# Shaping a minibinder for the flagellar rod protein FlgG

FlgG is a protein of the rod in the bacterial flagellar basal body, and our target comes from Bacillales. The site is a mostly helical surface, formed by stretches near the two ends of the sequence, with a short piece of loop at one edge.

The target sequence: MYSSMLSSANTMGHVQNRLDGISHNLANSDRTGYKRRETTFSDMLFQQVNNQPVPQNGAGRLTPEGLRVGTGAAAAQTALRLDQGSLKETNRELDFALTDKDVFFQVESAANGEEEIQYTRDGSFYLSENDEAEDGWTLVNNQGDYVVNAAGERMDVPAGARDFTLLEDGTVEAVLENGENVEVGQIELAEVTKPQLLEAAEGNNFQFPDLAELDLGLADVVEFVPGEENVVVQGALEQSNVDIAQAMTDMIHSQRHYSFNARAISQGDQMMGLVNSVRG

The starting binder, 92 residues long: HFHHMTPEERKEYRKEIKKKTKEAIKEGFEKDGPPEENAKPAVELLAEVISEAEVKVFSNVFIVLLLIAQTQPQYKELAKETAYFLVDIDFQ

A model of the two together, with the target as the first chain:
Amino acid sequence: MYSSMLSSANTMGHVQNRLDGISHNLANSDRTGYKRRETTFSDMLFQQVNNQPVPQNGAGRLTPEGLRVGTGAAAAQTALRLDQGSLKETNRELDFALTDKDVFFQVESAANGEEEIQYTRDGSFYLSENDEAEDGWTLVNNQGDYVVNAAGERMDVPAGARDFTLLEDGTVEAVLENGENVEVGQIELAEVTKPQLLEAAEGNNFQFPDLAELDLGLADVVEFVPGEENVVVQGALEQSNVDIAQAMTDMIHSQRHYSFNARAISQGDQMMGLVNSVRG
Amino acid sequence: HFHHMTPEERKEYRKEIKKKTKEAIKEGFEKDGPPEENAKPAVELLAEVISEAEVKVFSNVFIVLLLIAQTQPQYKELAKETAYFLVDIDFQ
Repeated sequence: MYSSMLSSANTMGHVQNRLDGISHNLANSDRTGYKRRETTFSDMLFQQVNNQPVPQNGAGRLTPEGLRVGTGAAAAQTALRLDQGSLKETNRELDFALTDKDVFFQVESAANGEEEIQYTRDGSFYLSENDEAEDGWTLVNNQGDYVVNAAGERMDVPAGARDFTLLEDGTVEAVLENGENVEVGQIELAEVTKPQLLEAAEGNNFQFPDLAELDLGLADVVEFVPGEENVVVQGALEQSNVDIAQAMTDMIHSQRHYSFNARAISQGDQMMGLVNSVRG
Repeated sequence: HFHHMTPEERKEYRKEIKKKTKEAIKEGFEKDGPPEENAKPAVELLAEVISEAEVKVFSNVFIVLLLIAQTQPQYKELAKETAYFLVDIDFQ
């Protein structure tokens, strides 16, 4: 009786965390390049069978925090699922979609006044004035992060450049006002070799944890590759990988599970009251 | 008020509240404005007949369903049907 009530209370806490994750995914399901979060079955099973070391699936344990936490700490509660989202044709020249789930755009974020390298699947880019060049532009995303190459160099665009075309080798070509073609630069992608280490950052970006604490360098987790035509699609954006119908189904099942455990607790209280009244 | 009812009166009251809640859900999907405000009529009705913990779960989920209907209208009918089904679960 008491053990069943305690198990039901613990299960309700885990189901609430799952509902929060599903709700977060649904709320962000129209966000370009959004990758769903998932509370894995091992998180619920791990907490109910906490005296057994069960490395049930590597995906839940292969999150960046899972690798660092050999003890199975709370960081294993939520995992990123990096599956490819559907592509949506936009016909905007500076919209790019990635067709390989393991590659990311590299960006430099300065939101906190400190420059940080982050990664994103959101290929919606814009031109921003280059403060260091009087008549130049630089390529940014919708948050003002700079698109950077493997060396961390920004993509500078000459003034008057228009009609951007992605060539087969990942080179972006533009047309100047005088009709002359100019090479803007080559799109270079970060191929993440250990995607389980990626963490969600602010906005729709990803980052690595402190790799030095894991005895890793950047070269152990990233390889840079050219943004060739069969990996990068110009004029399209990647949609979220959230399956809205499946997420709503999961929500229904989770709410039913929650209600079942709430009723189990109520039944236990009623039985204890009955036992006490019979003794009197 | 609830504790003054016979078992049959409580059953009829719950049926009435279920019907009113589904009507309030339908109206919430038809309103403009913040999902949190549009959810309140249905949440307040449910609070009369289900536990506080169950109301809180429904409220959070219903707010998200309203948000989806507003931002992705192609899923409005699915979100509405999901909300009706969640009410059915709460009254089982």

The binder meets FlgG with its third and fourth helices and the loop between them. Helix 3 lies against target residues including Leu26, Met248, Met251 and Tyr258, the loop reaches Ser29, Asp30 and Ile244, and helix 4 runs along the target from Ala245 to Arg256.

Every structure and effect described here comes from computational prediction, not measurement. Each variant is made from, and compared with, the best design so far, which we call the template.

## 1. Asp90 to Leu

Introduced into the starting design, Asp90 to Leu produces a large gain in predicted binding. The aspartate, on helix 4, only grazes the target's Gln255 and Ser259. With leucine, the position makes a backbone hydrogen bond with target Arg263, and the binder's Glu54 now rests against Ser259 and hydrogen bonds to it.

A plausible reading is that a carboxylate is costly to shield from water here, and that a nonpolar replacement lets this end of the binder settle closer. Leu90 is carried forward.

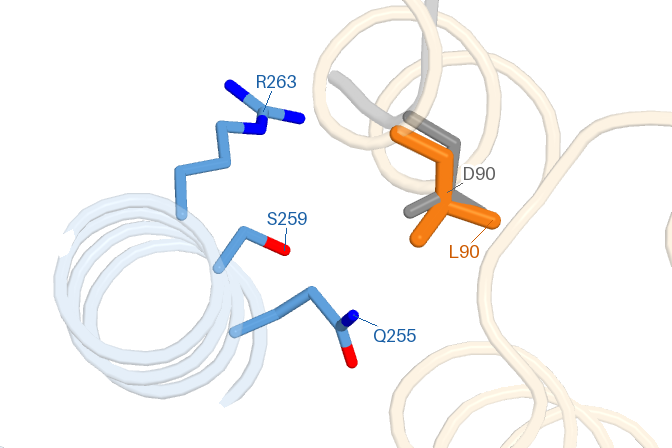
Asp90 to Leu, with the old side chain in gray, the new one in orange, and target residues Gln255, Ser259 and Arg263 in blue. Dashes in these pictures mark polar contacts in a single prediction; only those that persist from model to model count as bonds in the text.

## 2. Phe62 to Leu and Gln92 to Glu

For Phe62 to Leu together with Gln92 to Glu, predicted binding is higher. Position 62, on helix 3, makes no lasting contact with FlgG as either residue. Position 92, the binder's last, keeps its backbone hydrogen bond with target Arg263, and the glutamate adds a salt bridge to Arg256.

That charge pair is the likelier explanation, though this variant cannot separate the two changes. Both join the template.

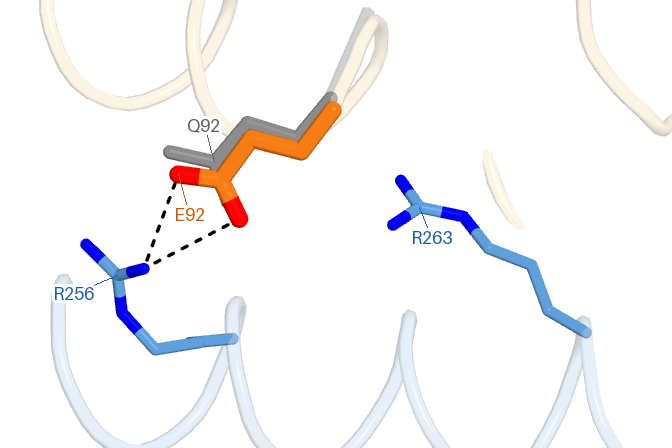
Gln92 to Glu, beside the target's Arg256 and Arg263.

## 3. Leu90 to Asp

It would seem that changing Leu90 back to Asp leaves modelled affinity much lower. The aspartate hydrogen bonds to target Gln255, but the backbone bond with Arg263 disappears, and the binder's Glu54 lets go of Ser259 and Ala262. This mirrors the first variant and suggests that position 90 affects how the neighboring helix sits on FlgG. The template keeps Leu90.

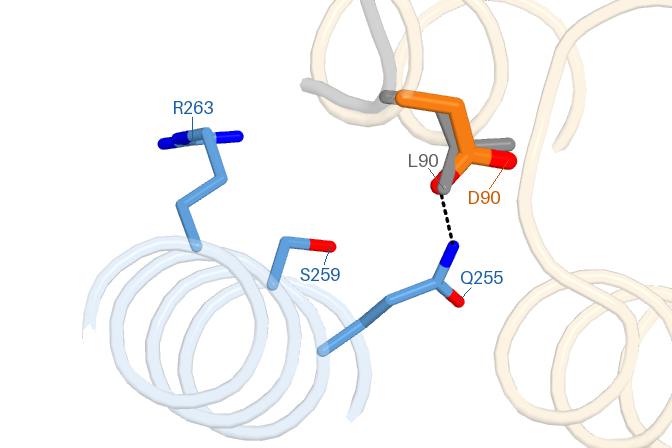
Leu90 to Asp, with target residues Gln255, Ser259 and Arg263.

## 4. Val57 to Ile

What happens to predicted binding with Val57 to Ile is that it stays about level. The valine, on helix 3, leans on the target's Tyr258. Isoleucine, one carbon larger, preserves that contact and also reaches Gln16. Valine apparently supplies the useful nonpolar packing already, and it stays in the template.

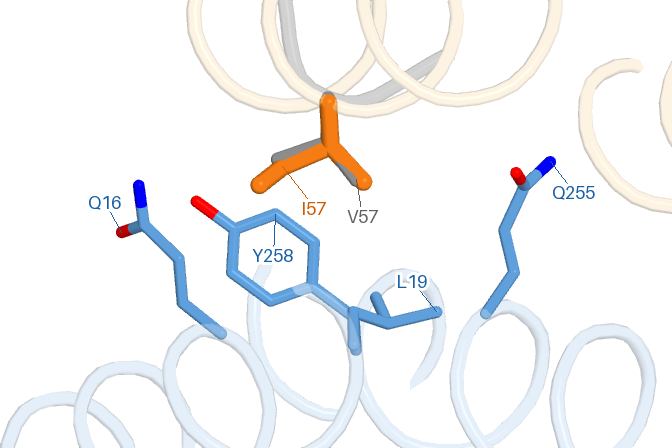
Val57 to Ile, among the target's Gln16, Leu19, Gln255 and Tyr258.

## 5. Gln72 to Glu

If we change Gln72 to Glu, the binder is expected to hold FlgG far less strongly. From the loop between the helices, glutamine hydrogen bonds to target Ser29 and lies against Asp30. Glutamate gives up both and touches Ile244 instead, while the binder's Ala79 picks up a contact with Met248.

The two side chains are nearly the same shape, but glutamate carries a negative charge and lacks the amide's hydrogen bond donor. Repulsion from target Asp30 probably pushes it away. Gln72 remains.

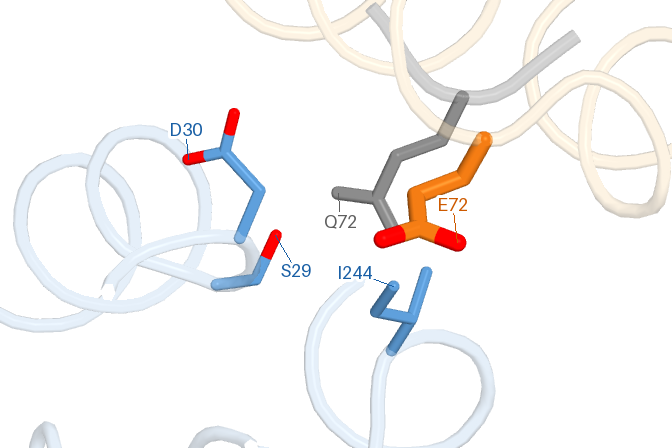
Gln72 to Glu, near target residues Ser29, Asp30 and Ile244.

## 6. Leu78 to Ile

Our model estimates that Leu78 to Ile sharply diminishes binding. On helix 4, leucine spans the target's Ala245 and Met248, whereas isoleucine meets only Met248. The two are isomers, so shape is the likely issue: isoleucine branches next to the backbone, which puts its bulk in a different place and suits a helix somewhat less well. The template retains leucine.

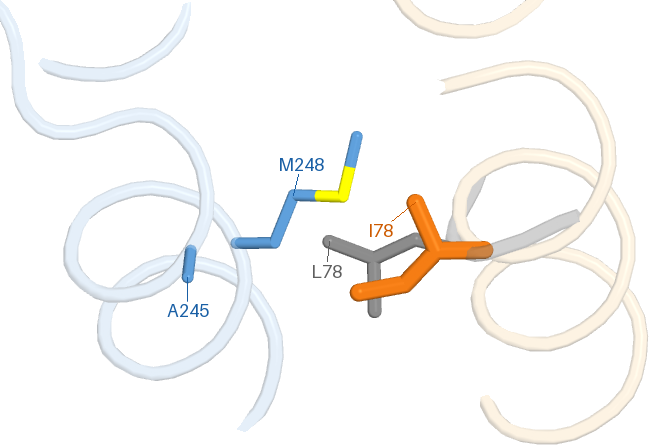
Leu78 to Ile, with the target's Ala245 and Met248.

## 7. Val57 to Phe

Introduced into the template, Val57 to Phe produces essentially no net change in computed binding. Where valine touches only target Tyr258, the ring also reaches Val15, Gln16, Leu19, Ser254 and Gln255. The binder's Val61 gains a contact with Leu19, and its Glu54 trades packing against Ala262 for Arg263.

The contacts do not explain why so much extra packing brings no benefit, which is a reason to be wary of judging a design by its footprint. Val57 stays.

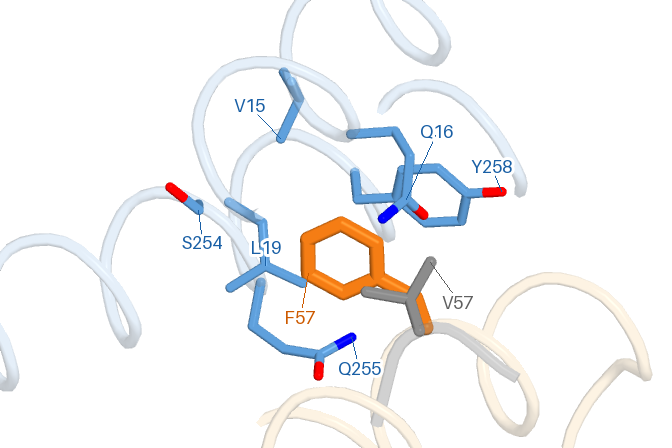
Val57 to Phe, with target residues Val15, Gln16, Leu19, Ser254, Gln255 and Tyr258.

## 8. Glu92 to Val

For Glu92 to Val, predicted binding is lower. The backbone hydrogen bond with target Arg263 survives, but an uncharged valine cannot form the salt bridge to Arg256. Because position 92 changes alone this time, we have more direct evidence that the acidic side chain contributes. Glu92 is kept.

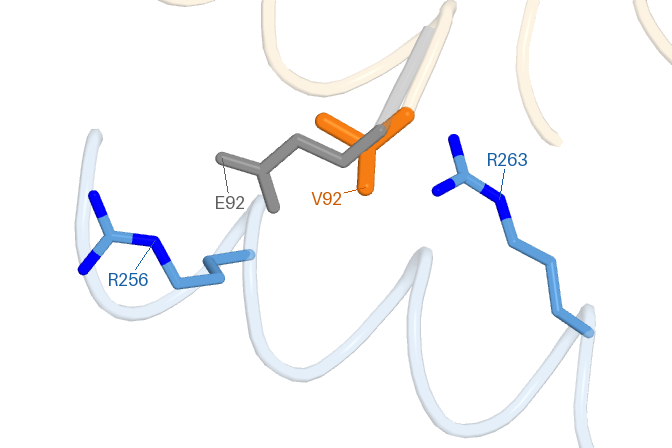
Glu92 to Val, alongside Arg256 and Arg263 of the target.

## 9. Val55 to Thr and Thr71 to Asn

It would seem that Val55 to Thr, paired with Thr71 to Asn, leaves modelled affinity about where it was. Both positions are on helix 3. Residue 55 has no consistent contact with FlgG before or after, and residue 71 only brushes target Asp30 in either form. These modest changes probably lie too far to the side of the interface to matter, and neither is adopted.

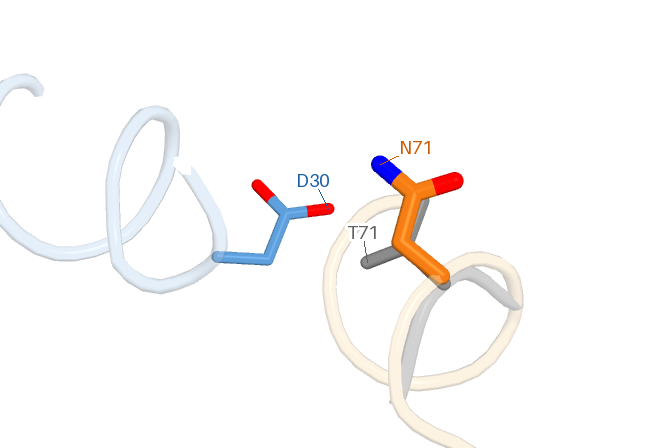
Thr71 to Asn, next to the target's Asp30.

## 10. Tyr75 to Lys and Leu90 to Asp

With Tyr75 to Lys and Leu90 to Asp, predicted binding goes down steeply. In the template, the loop residue Tyr75 covers target Ile244, and Leu90 makes its backbone bond with Arg263. The variant cannot be placed reliably on FlgG, so its contacts are unknown.

Asp90 causes a large predicted loss by itself in variant 3 and could account for this one. Replacing an aromatic ring with a charge beside Ile244 might hurt too, but we cannot tell from this pair. Both changes are dropped.

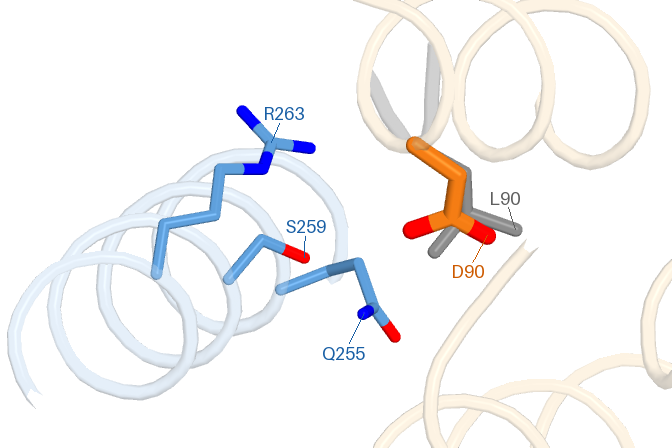
Leu90 to Asp, with the variant laid onto the template's pose beside target residues Gln255, Ser259 and Arg263.

## 11. Ile68 to Leu and Leu90 to Tyr

If the binder takes both Ile68 to Leu and Leu90 to Tyr, it is predicted to bind much less strongly. Ile68, on helix 3, nestles against the target's Leu26 and Met248; leucine leaves both for Ile244. Tyr90 hydrogen bonds to target Gln255 and loses the backbone bond with Arg263. The binder's Glu54 also stops packing against Ser259, and its Leu78 against Ala245.

Both ends of the interface are disturbed, so neither change can take the blame alone. Tyr90 does make the same exchange of hydrogen bonds as Asp90 in variant 3, hinting that it is a poor trade. The template is unchanged.

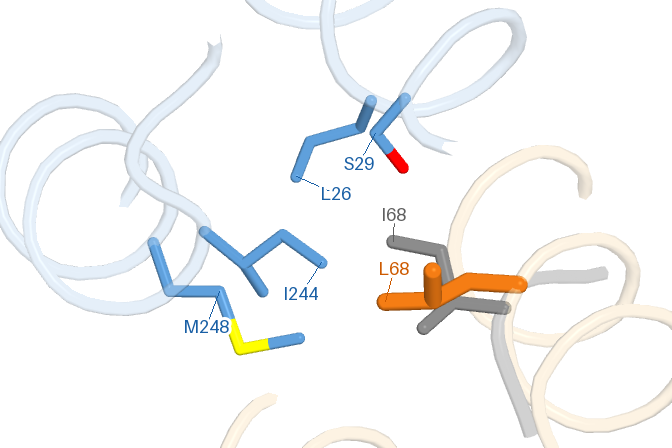
Ile68 to Leu, among the target's Leu26, Ser29, Ile244 and Met248.

## 12. Thr71 to Trp and Leu78 to His

Our model estimates that Thr71 to Trp combined with Leu78 to His greatly weakens binding. Threonine barely reaches target Asp30, while tryptophan lies against Ala27. His78 keeps leucine's partners on FlgG, Ala245 and Met248. Elsewhere, the binder's Ala79 gains a contact with Met248 and its Gln72 stops packing against Asp30.

A polar histidine may suit that nonpolar patch poorly, or the bulky tryptophan may disturb the loop, or both. Neither change is kept.

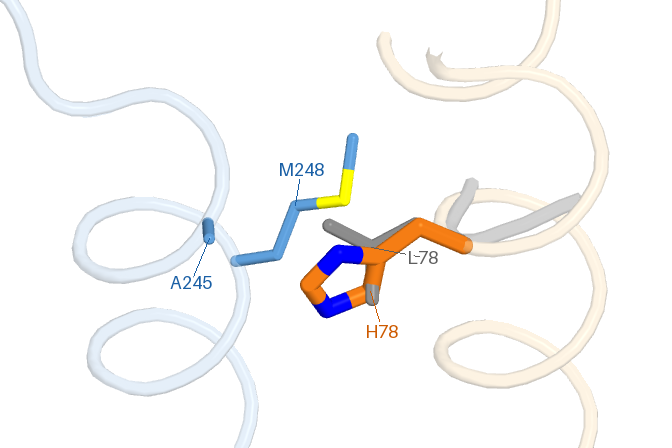
Leu78 to His, with target residues Ala245 and Met248.

## 13. Gln72 to His

Introduced into the template, Gln72 to His produces a loss in predicted binding. Histidine preserves the hydrogen bond to target Ser29 and the contact with Asp30, and it also reaches Ile244. The binder's Thr71 now rests against Asp30 as well.

These contacts offer no clear reason for the loss. It is smaller than with glutamate, which fits the idea that keeping the Ser29 bond and avoiding a negative charge both help. Glutamine stays.

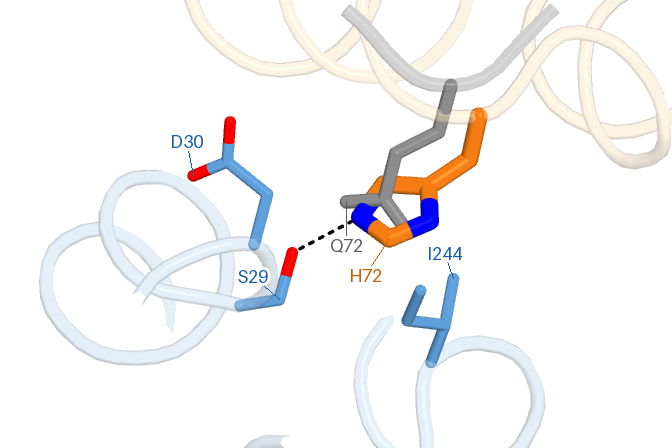
Gln72 to His, beside the target's Ser29, Asp30 and Ile244.

## 14. Glu92 to Arg

For Glu92 to Arg, computed binding is far lower. Again the backbone bond with target Arg263 persists and the salt bridge to Arg256 goes, but now a positive side chain sits near both arginines. Negative glutamate ranks above neutral valine, and positive arginine falls furthest, as we would expect if charge governs this position. The template keeps Glu92.

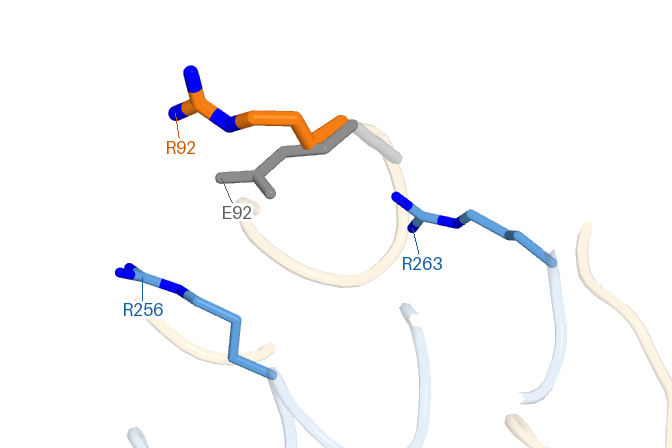
Glu92 to Arg, with target residues Arg256 and Arg263.

## 15. Val61 to Asn

It would seem that Val61 to Asn leaves predicted affinity higher. Valine, on helix 3, sits against the target's Met251. Asparagine holds that contact and adds a hydrogen bond to Gln255. Around it, the binder's Phe58 now meets Gln255 and its Val64 and Leu86 meet Met251, although Glu54 loses touch with target Ala262.

A polar group can pay its way in an interface when it has a partner. Here the amide appears to find one and to draw the neighboring side chains closer. Asn61 enters the template.

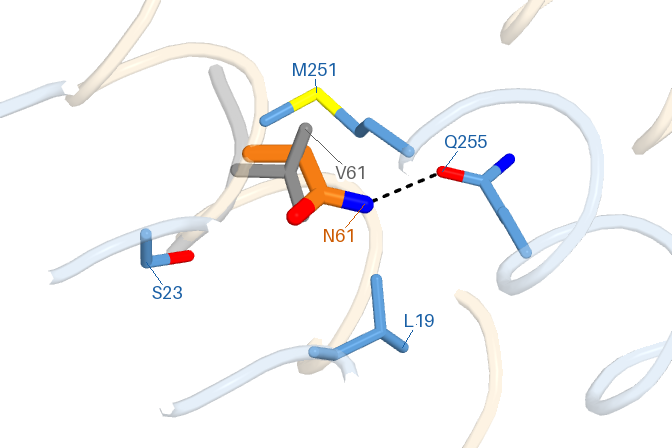
Val61 to Asn, among the target's Leu19, Ser23, Met251 and Gln255.

## 16. Leu78 to Trp

What happens to modelled binding with Leu78 to Trp is that it more or less stays put. Tryptophan covers target Ala245 and Met248, just as leucine does. There is evidently room for a large, mostly nonpolar side chain, which suggests that isoleucine's trouble lies in its shape or reach. The added bulk brings no clear advantage, so Leu78 remains.

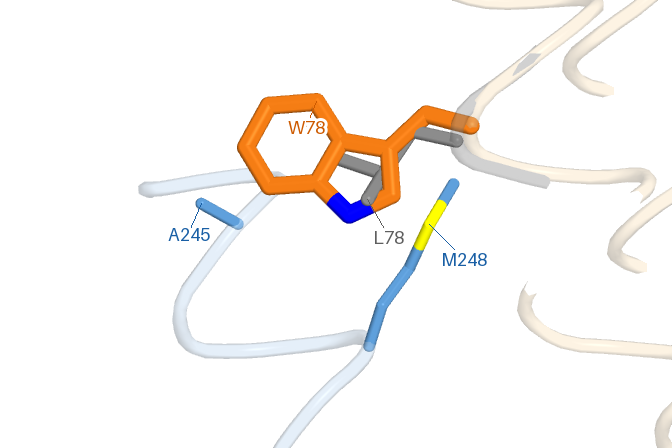
Leu78 to Trp, beside Ala245 and Met248 of the target.

## What FlgG wants from a binder

The best design overall is variant 15, which is predicted to bind far better than the start. It carries Val61 to Asn, Phe62 to Leu, Asp90 to Leu and Gln92 to Glu.

Its sequence: HFHHMTPEERKEYRKEIKKKTKEAIKEGFEKDGPPEENAKPAVELLAEVISEAEVKVFSNNLIVLLLIAQTQPQYKELAKETAYFLVDILFE

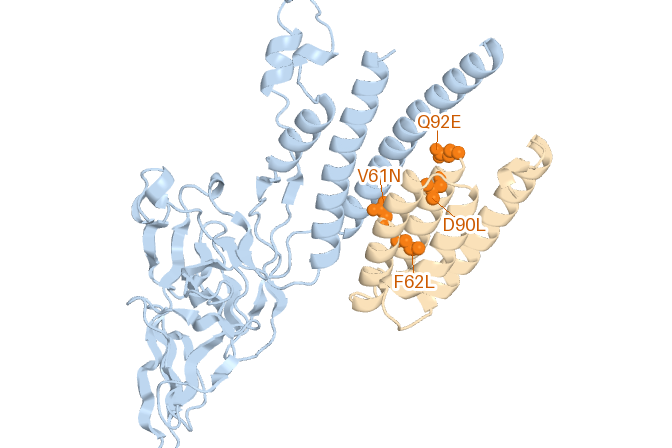
The whole final complex, with FlgG in pale blue, the binder in pale orange, and the side chains that differ from the start as orange spheres.

The predictions favor a largely nonpolar center, where the binder's Val64, Leu65, Ile68, Leu78, Thr82, Phe85, Leu86 and Ile89 cover the target's Leu26, Met248, Met251 and Ile252. Of these, only position 78 is varied alone, and it does best with a hydrophobic side chain that reaches both Ala245 and Met248 on FlgG, either leucine or tryptophan. At binder position 57, valine is enough for target Tyr258.

Around that center, they favor well-matched polar groups: asparagine at 61 for target Gln255, glutamine at 72 for Ser29 and Asp30, and glutamate at 92 for Arg256. At 90 they favor leucine, which goes with a backbone bond to target Arg263 and with the binder's Glu54 engaging Ser259.

The choices they disfavor most are aspartate at 90, glutamate at 72, arginine at 92 and isoleucine at 78, with smaller penalties for histidine at 72 and valine at 92. Lys75, Leu68, Tyr90, Trp71 and His78 appear in the binder only in pairs that fare badly, so their individual effects remain open. Across these variants, predicted binding responds more to suitable charge, shape and hydrogen bond partners than to extra contact alone.